This site asks a binder to handle several kinds of chemistry in a small space. On the target, a bacterial nucleotidyltransferase domain-containing protein, a helix runs into a loop where acidic and basic side chains sit among exposed backbone groups and hydrophobic rings. A partner has to match those charges and replace the hydrogen bonds to water that it displaces.

The target sequence is: MPELQVEPKDLRIIQRILRTLVPGMEVWAFGSRVHGENLKPFSDLDLVVISPVPLPCLQMLDLKEAFTESDLPFKVDLLDWSTLGESFRKKIAQSYLVVQLS

The starting binder, a nanobody, is: QVKLEESGGGSVQTGGSLRLTCAASGRTSSTYLMGWFRQAPGKEREFVSGIVLSRDYIGYADSVKGRFTISRDNAKNTVDLQMNSLKPEDTAIYYCAASRRKQMTDAPSEYDYWGQGTQVTVSS

Predicted complex (target, then binder):
Amino acid sequence: MPELQVEPKDLRIIQRILRTLVPGMEVWAFGSRVHGENLKPFSDLDLVVISPVPLPCLQMLDLKEAFTESDLPFKVDLLDWSTLGESFRKKIAQSYLVVQLS
Amino acid sequence: QVKLEESGGGSVQTGGSLRLTCAASGRTSSTYLMGWFRQAPGKEREFVSGIVLSRDYIGYADSVKGRFTISRDNAKNTVDLQMNSLKPEDTAIYYCAASRRKQMTDAPSEYDYWGQGTQVTVSS
């Protein structure tokens, strides 16, 4: 029922990048574009790749670069689940939306 | 090599209006983001408004939302800031800024080019 707070054309850009560069991996959105609190047009989009082990450095770099070079009008903060501390993982898990299924 | 020139600053009374214009010249084809910042004496430069030109994607600082309107004229390579219902707190030097980045940001460090600034003074 809750939807990610981005325009449909931007969602298509996000989904295309993820499908291309992290195919078959689950990805969650969290933060202000999920819960709506203090949301501004220039709020970042927070994404985390739900990886069982750290993603290769080059894969993560390519993903970050693809978002930077895209036509999205806001920044994407990209995280790797496997590198996060336990308390932060619990916080993310309290409020998220799935943007790509494994 | 992008040059930005601001115009339209001046003095007005509380409740008045001013329109600032930023004219961009030089190699503007790679400049996707333009914005307005302001700096009052003794304070840090703060974001006022920005526009991602390719998308007409606009952002405002909370303190000016509803009173200020940013707009652009592609033919003239200008970006305007219409400032209505001005308050003494709006008194500052207003700077035009531009960035090669496509993504909106309120961080001055992410803007590549800056104008010289134009003074806006709002009296009670």

Residues are numbered sequentially along each chain, without an antibody numbering scheme. All structures and outcomes here are computed, not measured.

At the outset, the binder's CDR3 lies along the target's Thr68 to Lys75 stretch and reaches Phe42. CDR2 meets target Lys9, Asp10, Pro41, Asp71 and Pro73, while the framework touches target Lys40 and Phe42.

The first design combines S54F and D106A. Ser54, in CDR2, has no lasting contact with the target, and Asp106, in CDR3, rests against target Phe42. For this variant, the predicted affinity improves. Phe54 now lies against target Asp71, Ala106 keeps the Phe42 contact, and binder Val52 meets target Pro73. Added contact area and the removal of a charge beside an aromatic ring could each help. Both mutations enter the running best.

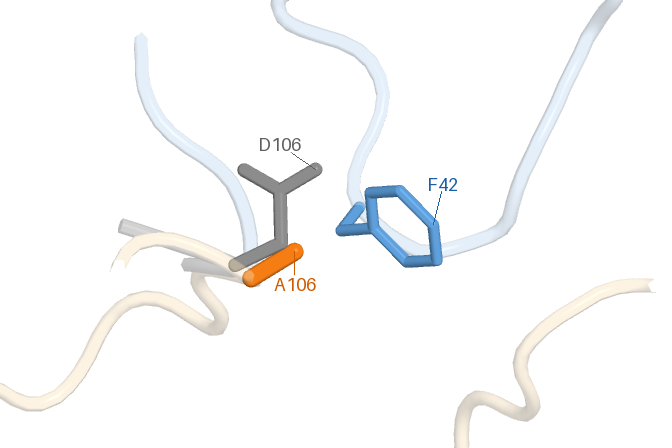
D106A beside target Phe42, with the old side chain gray, the new one orange and target residues blue. Each close-up shows one of several predicted models, with close polar atoms joined by dashes; a bond that most other predictions lack is treated as absent in the text.

The next design carries F54Y and R55D in CDR2. Phe54 touches target Asp71. Arg55 forms salt bridges with target Glu7 and Asp10 and lies against Pro73 and the like-charged Lys9. This variant will presumably bind far more weakly than the running best. The model cannot place it with confidence, so there are no new contacts to read. An aspartate facing the target's carboxylates is a plausible cause, though the tyrosine may contribute.

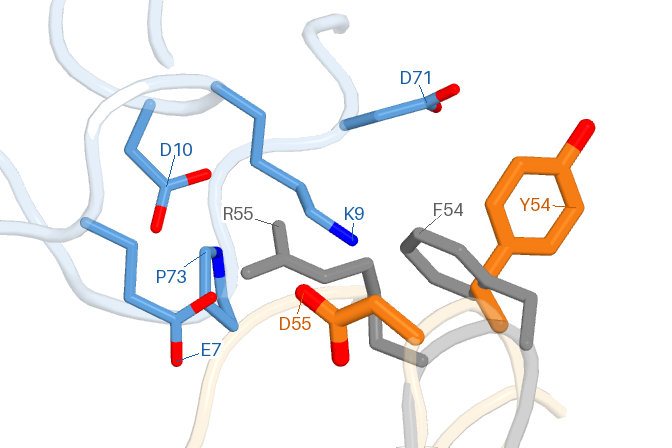
R55D and F54Y laid onto the earlier pose, with target Glu7, Lys9, Asp10, Asp71 and Pro73.

A106P replaces the CDR3 alanine that touches target Phe42. Predicted binding improves over the running best. Pro106 still meets Phe42, although binder Val52 loses its contact with target Pro73. The contacts alone do not explain the gain, but proline offers a nonpolar ring and restricts the backbone, which may steady CDR3 in its bound shape. The mutation is kept.

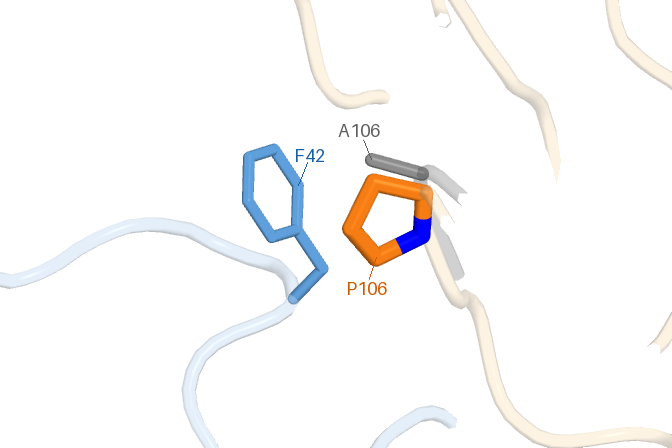
A106P next to target Phe42.

Y32K and K102S come together. Tyr32, in CDR1, makes no consistent target contact, while Lys102, in CDR3, pairs with target Asp71 and hydrogen-bonds to the Glu69 backbone. The modelled hold on the target becomes tighter. Lys32 takes over the Asp71 salt bridge, and Ser102 nestles against that residue, bonding to the backbone of target Ser70, Asp71 and Leu72. Binder Arg101 gains contacts with target Thr68 and Glu69, while binder Gln103 gives up its Thr68 backbone bond and its Pro73 contact. The pair seems to divide the work, one supplying charge and the other fitting the loop. Both are carried forward.

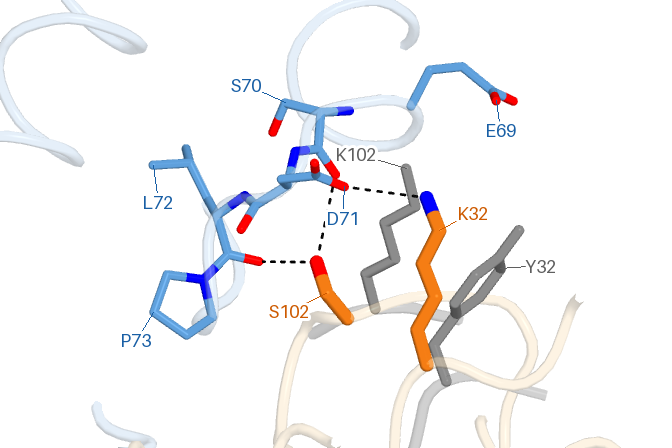
K102S and Y32K, with target residues Glu69 through Pro73.

Another design pairs F54I with Q103E. Phe54 covers target Asp71. Gln103, in CDR3, lies against target Thr68, Phe74 and Lys75 and bonds to the backbone of Ser70 and Leu72. The computed verdict is greatly reduced binding, and no reliable pose emerges. Glutamate lacks glutamine's hydrogen-bond donor, and isoleucine lacks the flat ring, so either could be responsible.

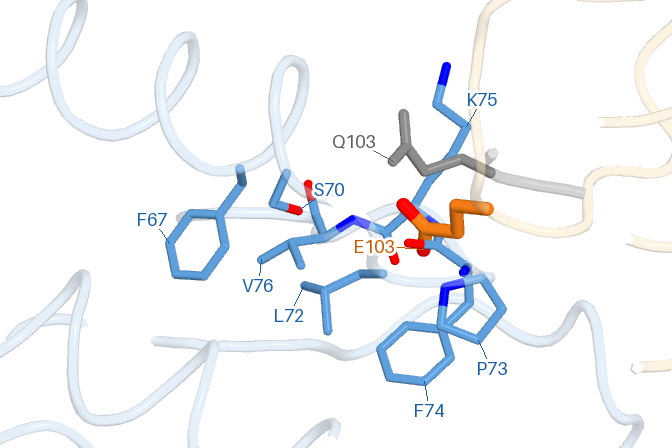
Q103E laid onto the earlier pose, with target residues including Ser70, Leu72, Phe74 and Lys75.

R55D alone reverses the charge of the arginine that pairs with target Glu7 and Asp10. The predicted affinity declines sharply, again without a trustworthy pose. This mutation is therefore damaging even without F54Y. Target Lys9 might seem to invite an acid, but the neighboring carboxylates apparently matter more.

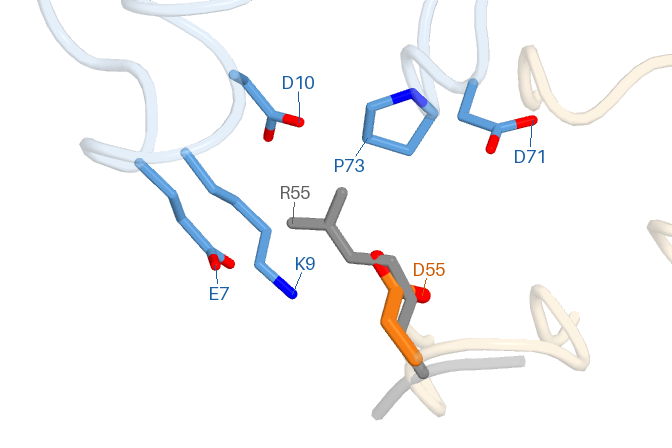
R55D laid onto the earlier pose, with target Glu7, Lys9, Asp10, Asp71 and Pro73.

V52P and R55Y both alter CDR2, where Val52 only grazes target Pro73 and Arg55 bridges to target Glu7 and Asp10. The variant is expected to bind much more weakly than the running best, and its placement is uncertain. Tyrosine has bulk but no positive charge, and proline may distort the loop. This design cannot separate those effects.

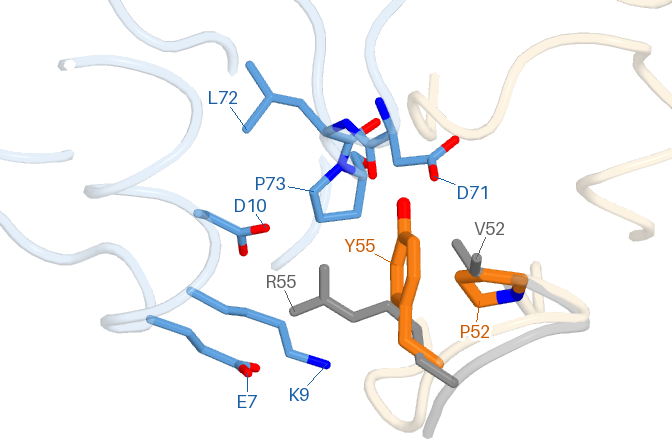
R55Y and V52P laid onto the earlier pose, with target residues including Glu7, Asp10 and Pro73.

V52I adds a carbon to that same valine at the edge of target Pro73. Predicted binding holds steady versus the running best. Ile52 does settle against Pro73, but a new contact need not be a useful one, and this one is perhaps too peripheral to matter. Val52 stays.

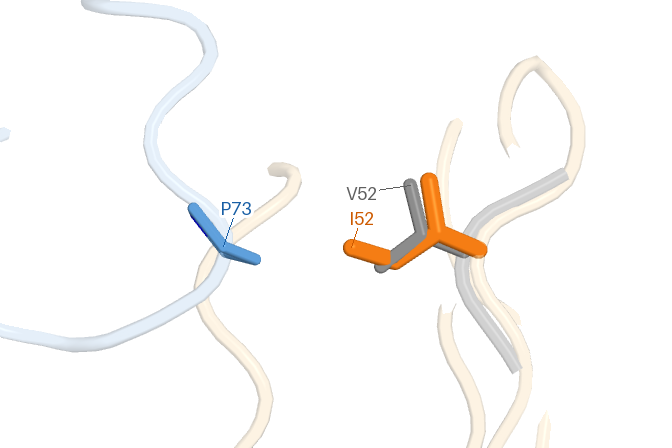
V52I beside target Pro73.

S102V and M104L change CDR3 together. Ser102 bonds to the target backbone from Ser70 to Leu72, and Met104 rests on target Phe42 while making a backbone-to-backbone hydrogen bond with Pro73. The computed hold becomes far looser. Leu104 preserves the methionine's contacts, but Val102 merely touches Asp71, without the backbone bonds. Among other shifts, binder Lys32 and Phe54 both lose target Asp71. The missing hydroxyl is a likely factor, though the leucine may share the blame.

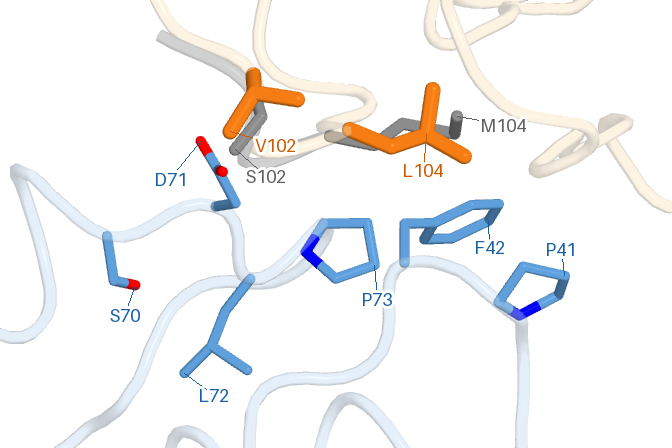
S102V and M104L, with target Pro41, Phe42 and Ser70 through Pro73.

M104L on its own replaces the methionine that meets target Phe42 and Pro73. The predicted verdict is reduced binding. Leu104 keeps both contacts, and binder Tyr57 even gains a hydrogen bond to target Arg33, so the contacts leave the decline unexplained. Flexible, unbranched methionine may simply fit better. The drop is milder than with the pair, suggesting that S102V carries its own cost.

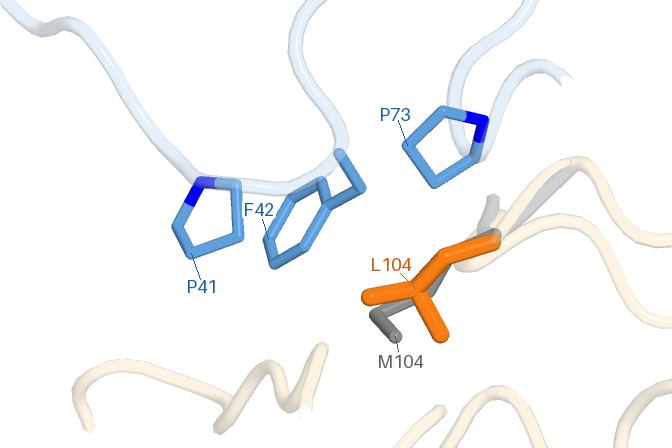
M104L, with target Pro41, Phe42 and Pro73.

Q103E is now tried singly, at the glutamine that bonds to the backbone of target Ser70 and Leu72. The modelled affinity declines steeply, and no dependable pose is found. The two side chains are nearly identical in shape, which points to chemistry. Glutamine's amide can donate hydrogen bonds to backbone carbonyls, whereas a carboxylate cannot and is costly to bury, even near target Lys75.

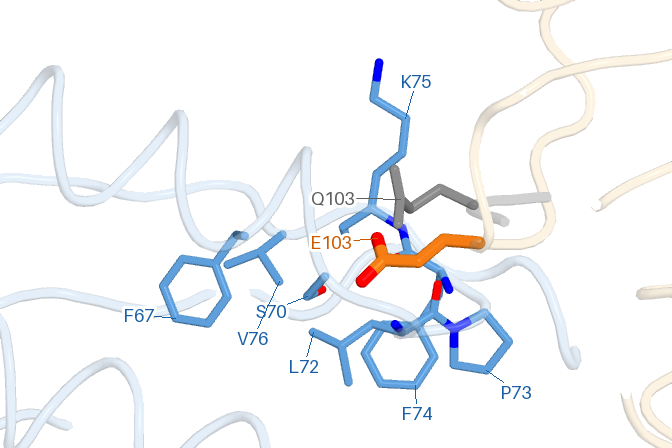
Q103E laid onto the earlier pose, with target Phe67, Ser70 and Leu72 through Val76.

The following design combines F54K and S102K. Phe54 and Ser102 both touch target Asp71, and the serine also bonds to the surrounding backbone. It will presumably bind far more weakly than the running best. Both new lysines form salt bridges with Asp71, and Lys102 bonds to the target Glu69 backbone. However, binder Lys32 loses its bridge, and binder Arg101 leaves target Thr68 and Glu69 and ends up near the like-charged Lys75. Crowding positive charges around one carboxylate appears to displace useful interactions.

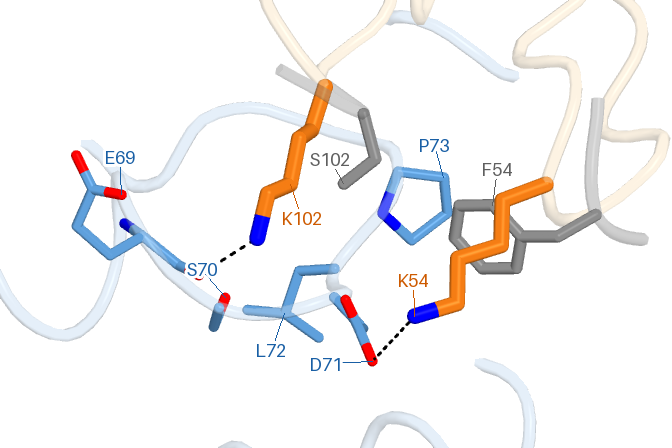
S102K and F54K, with target residues Glu69 through Pro73.

S102K alone restores the starting lysine in place of the serine that grips the target's Ser70 to Leu72 backbone. Predicted binding deteriorates versus the running best. Lys102 again takes target Asp71, while binder Lys32 and Arg101 lose their salt bridges. With Lys32 present, the small serine seems to suit this spot better. The smaller decline also implies that F54K adds to the harm in the previous design.

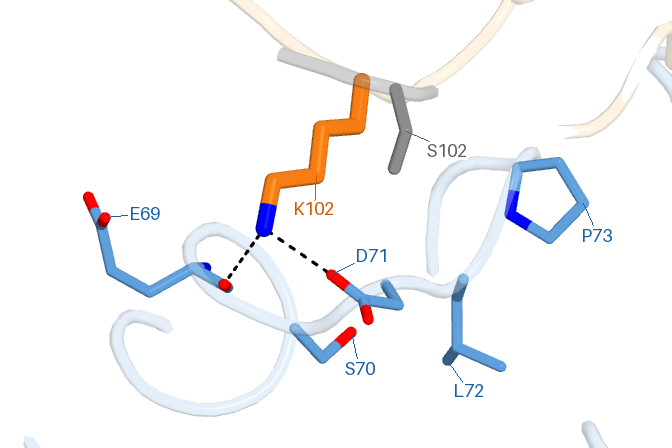
S102K, with target residues Glu69 through Pro73.

R55E and E110V alter separate charged sites. Arg55 pairs with target Glu7 and Asp10, and Glu110, in CDR3, pairs with target Lys75. The expected hold is much looser, and the model settles on no convincing arrangement. Glutamate at 55 probably meets the same repulsion as aspartate, so this says little about the worth of Glu110.

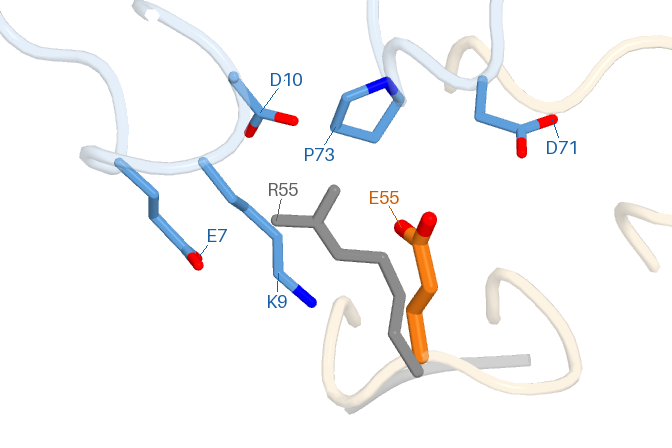
R55E laid onto the earlier pose, with target Glu7, Lys9, Asp10, Asp71 and Pro73.

R101I replaces the CDR3 arginine that lies against target Thr68 and forms a salt bridge with Glu69. The computed verdict is greatly reduced binding. Ile101 finds no lasting partner. Binder Lys32 also loses target Asp71, and binder Ser102 loses its Ser70 bond and its close fit against Asp71. The arginine probably helps position its neighbors as well as matching a charge.

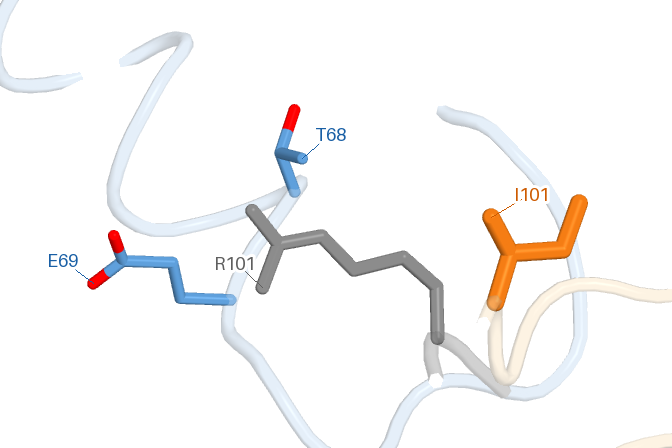
R101I, with target Thr68 and Glu69.

R55E returns alongside Q103F. Arg55 serves the target's acidic Glu7 and Asp10, while Gln103 bonds to the backbone of target Ser70 and Leu72. The predicted affinity falls heavily, with no credible pose. A charge reversal and a bulky ring unable to make those bonds could each account for it.

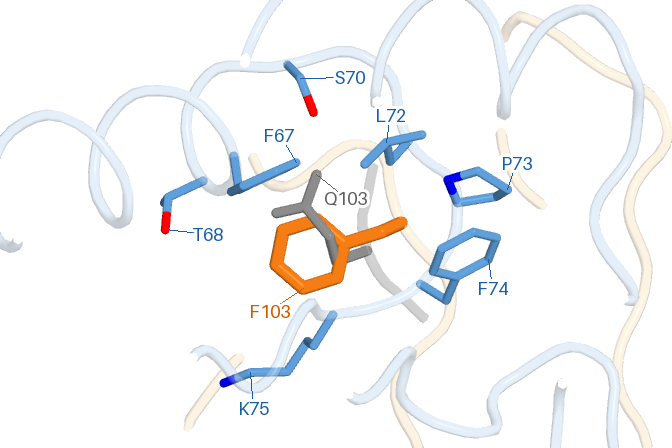
Q103F laid onto the earlier pose, with target residues including Thr68, Ser70, Leu72 and Phe74.

R55G is paired with S102I, replacing the arginine at target Glu7 and Asp10 and the serine at the target's Ser70 to Leu72 backbone. This variant will presumably bind far more weakly than the running best, and it cannot be positioned reliably. Glycine offers no charge and isoleucine no hydroxyl, but their separate costs remain unknown.

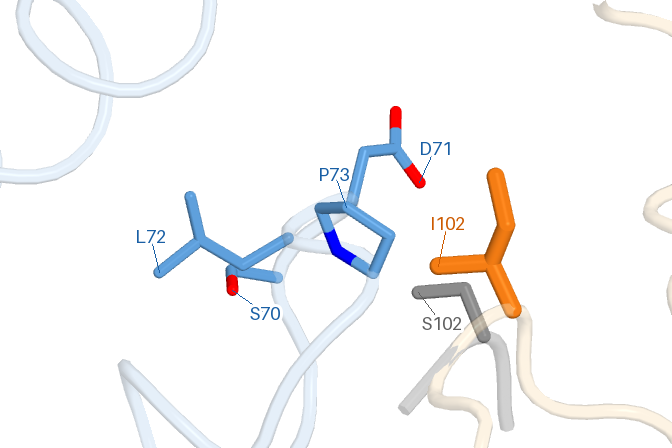
S102I laid onto the earlier pose, with target Ser70 through Pro73.

The best design overall carries Y32K, S54F, K102S and D106P, the proline reached by way of alanine. It has a confidently modelled interface and is predicted to bind far better than the start.

Its sequence is: QVKLEESGGGSVQTGGSLRLTCAASGRTSSTKLMGWFRQAPGKEREFVSGIVLFRDYIGYADSVKGRFTISRDNAKNTVDLQMNSLKPEDTAIYYCAASRRSQMTPAPSEYDYWGQGTQVTVSS

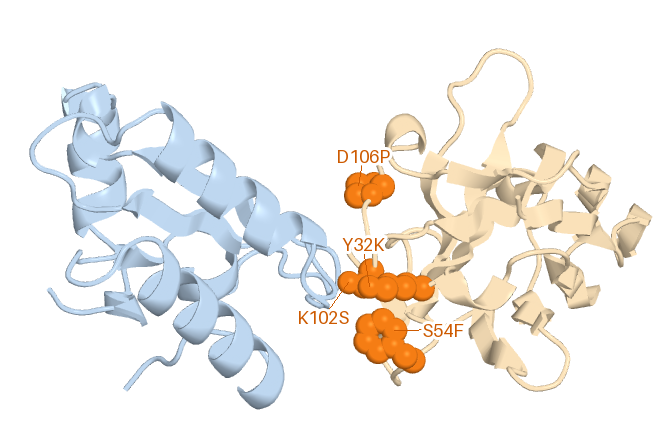
The final complex, with the target pale blue, the binder pale orange and side chains that differ from the start as orange spheres.

For this target, the predictions favor well-spaced positive charges: binder Arg55 at target Glu7 and Asp10, Arg101 at Glu69, and Lys32 at Asp71, with Phe54 lying alongside. The target's Ser70 to Leu72 backbone calls for neutral hydrogen-bonding side chains, a small serine at binder position 102 and glutamine at 103. Target Phe42 is best served by flexible Met104 and nonpolar Pro106. Binder Phe47, Tyr57 and Asp62 complete the interface but are never varied, so their importance is untested.

The predictions argue against acids at binder positions 55 and 103, extra lysines around target Asp71, hydrophobic replacements at 101 and probably 102, and leucine at 104. Slightly more bulk at 52 brings no predicted benefit.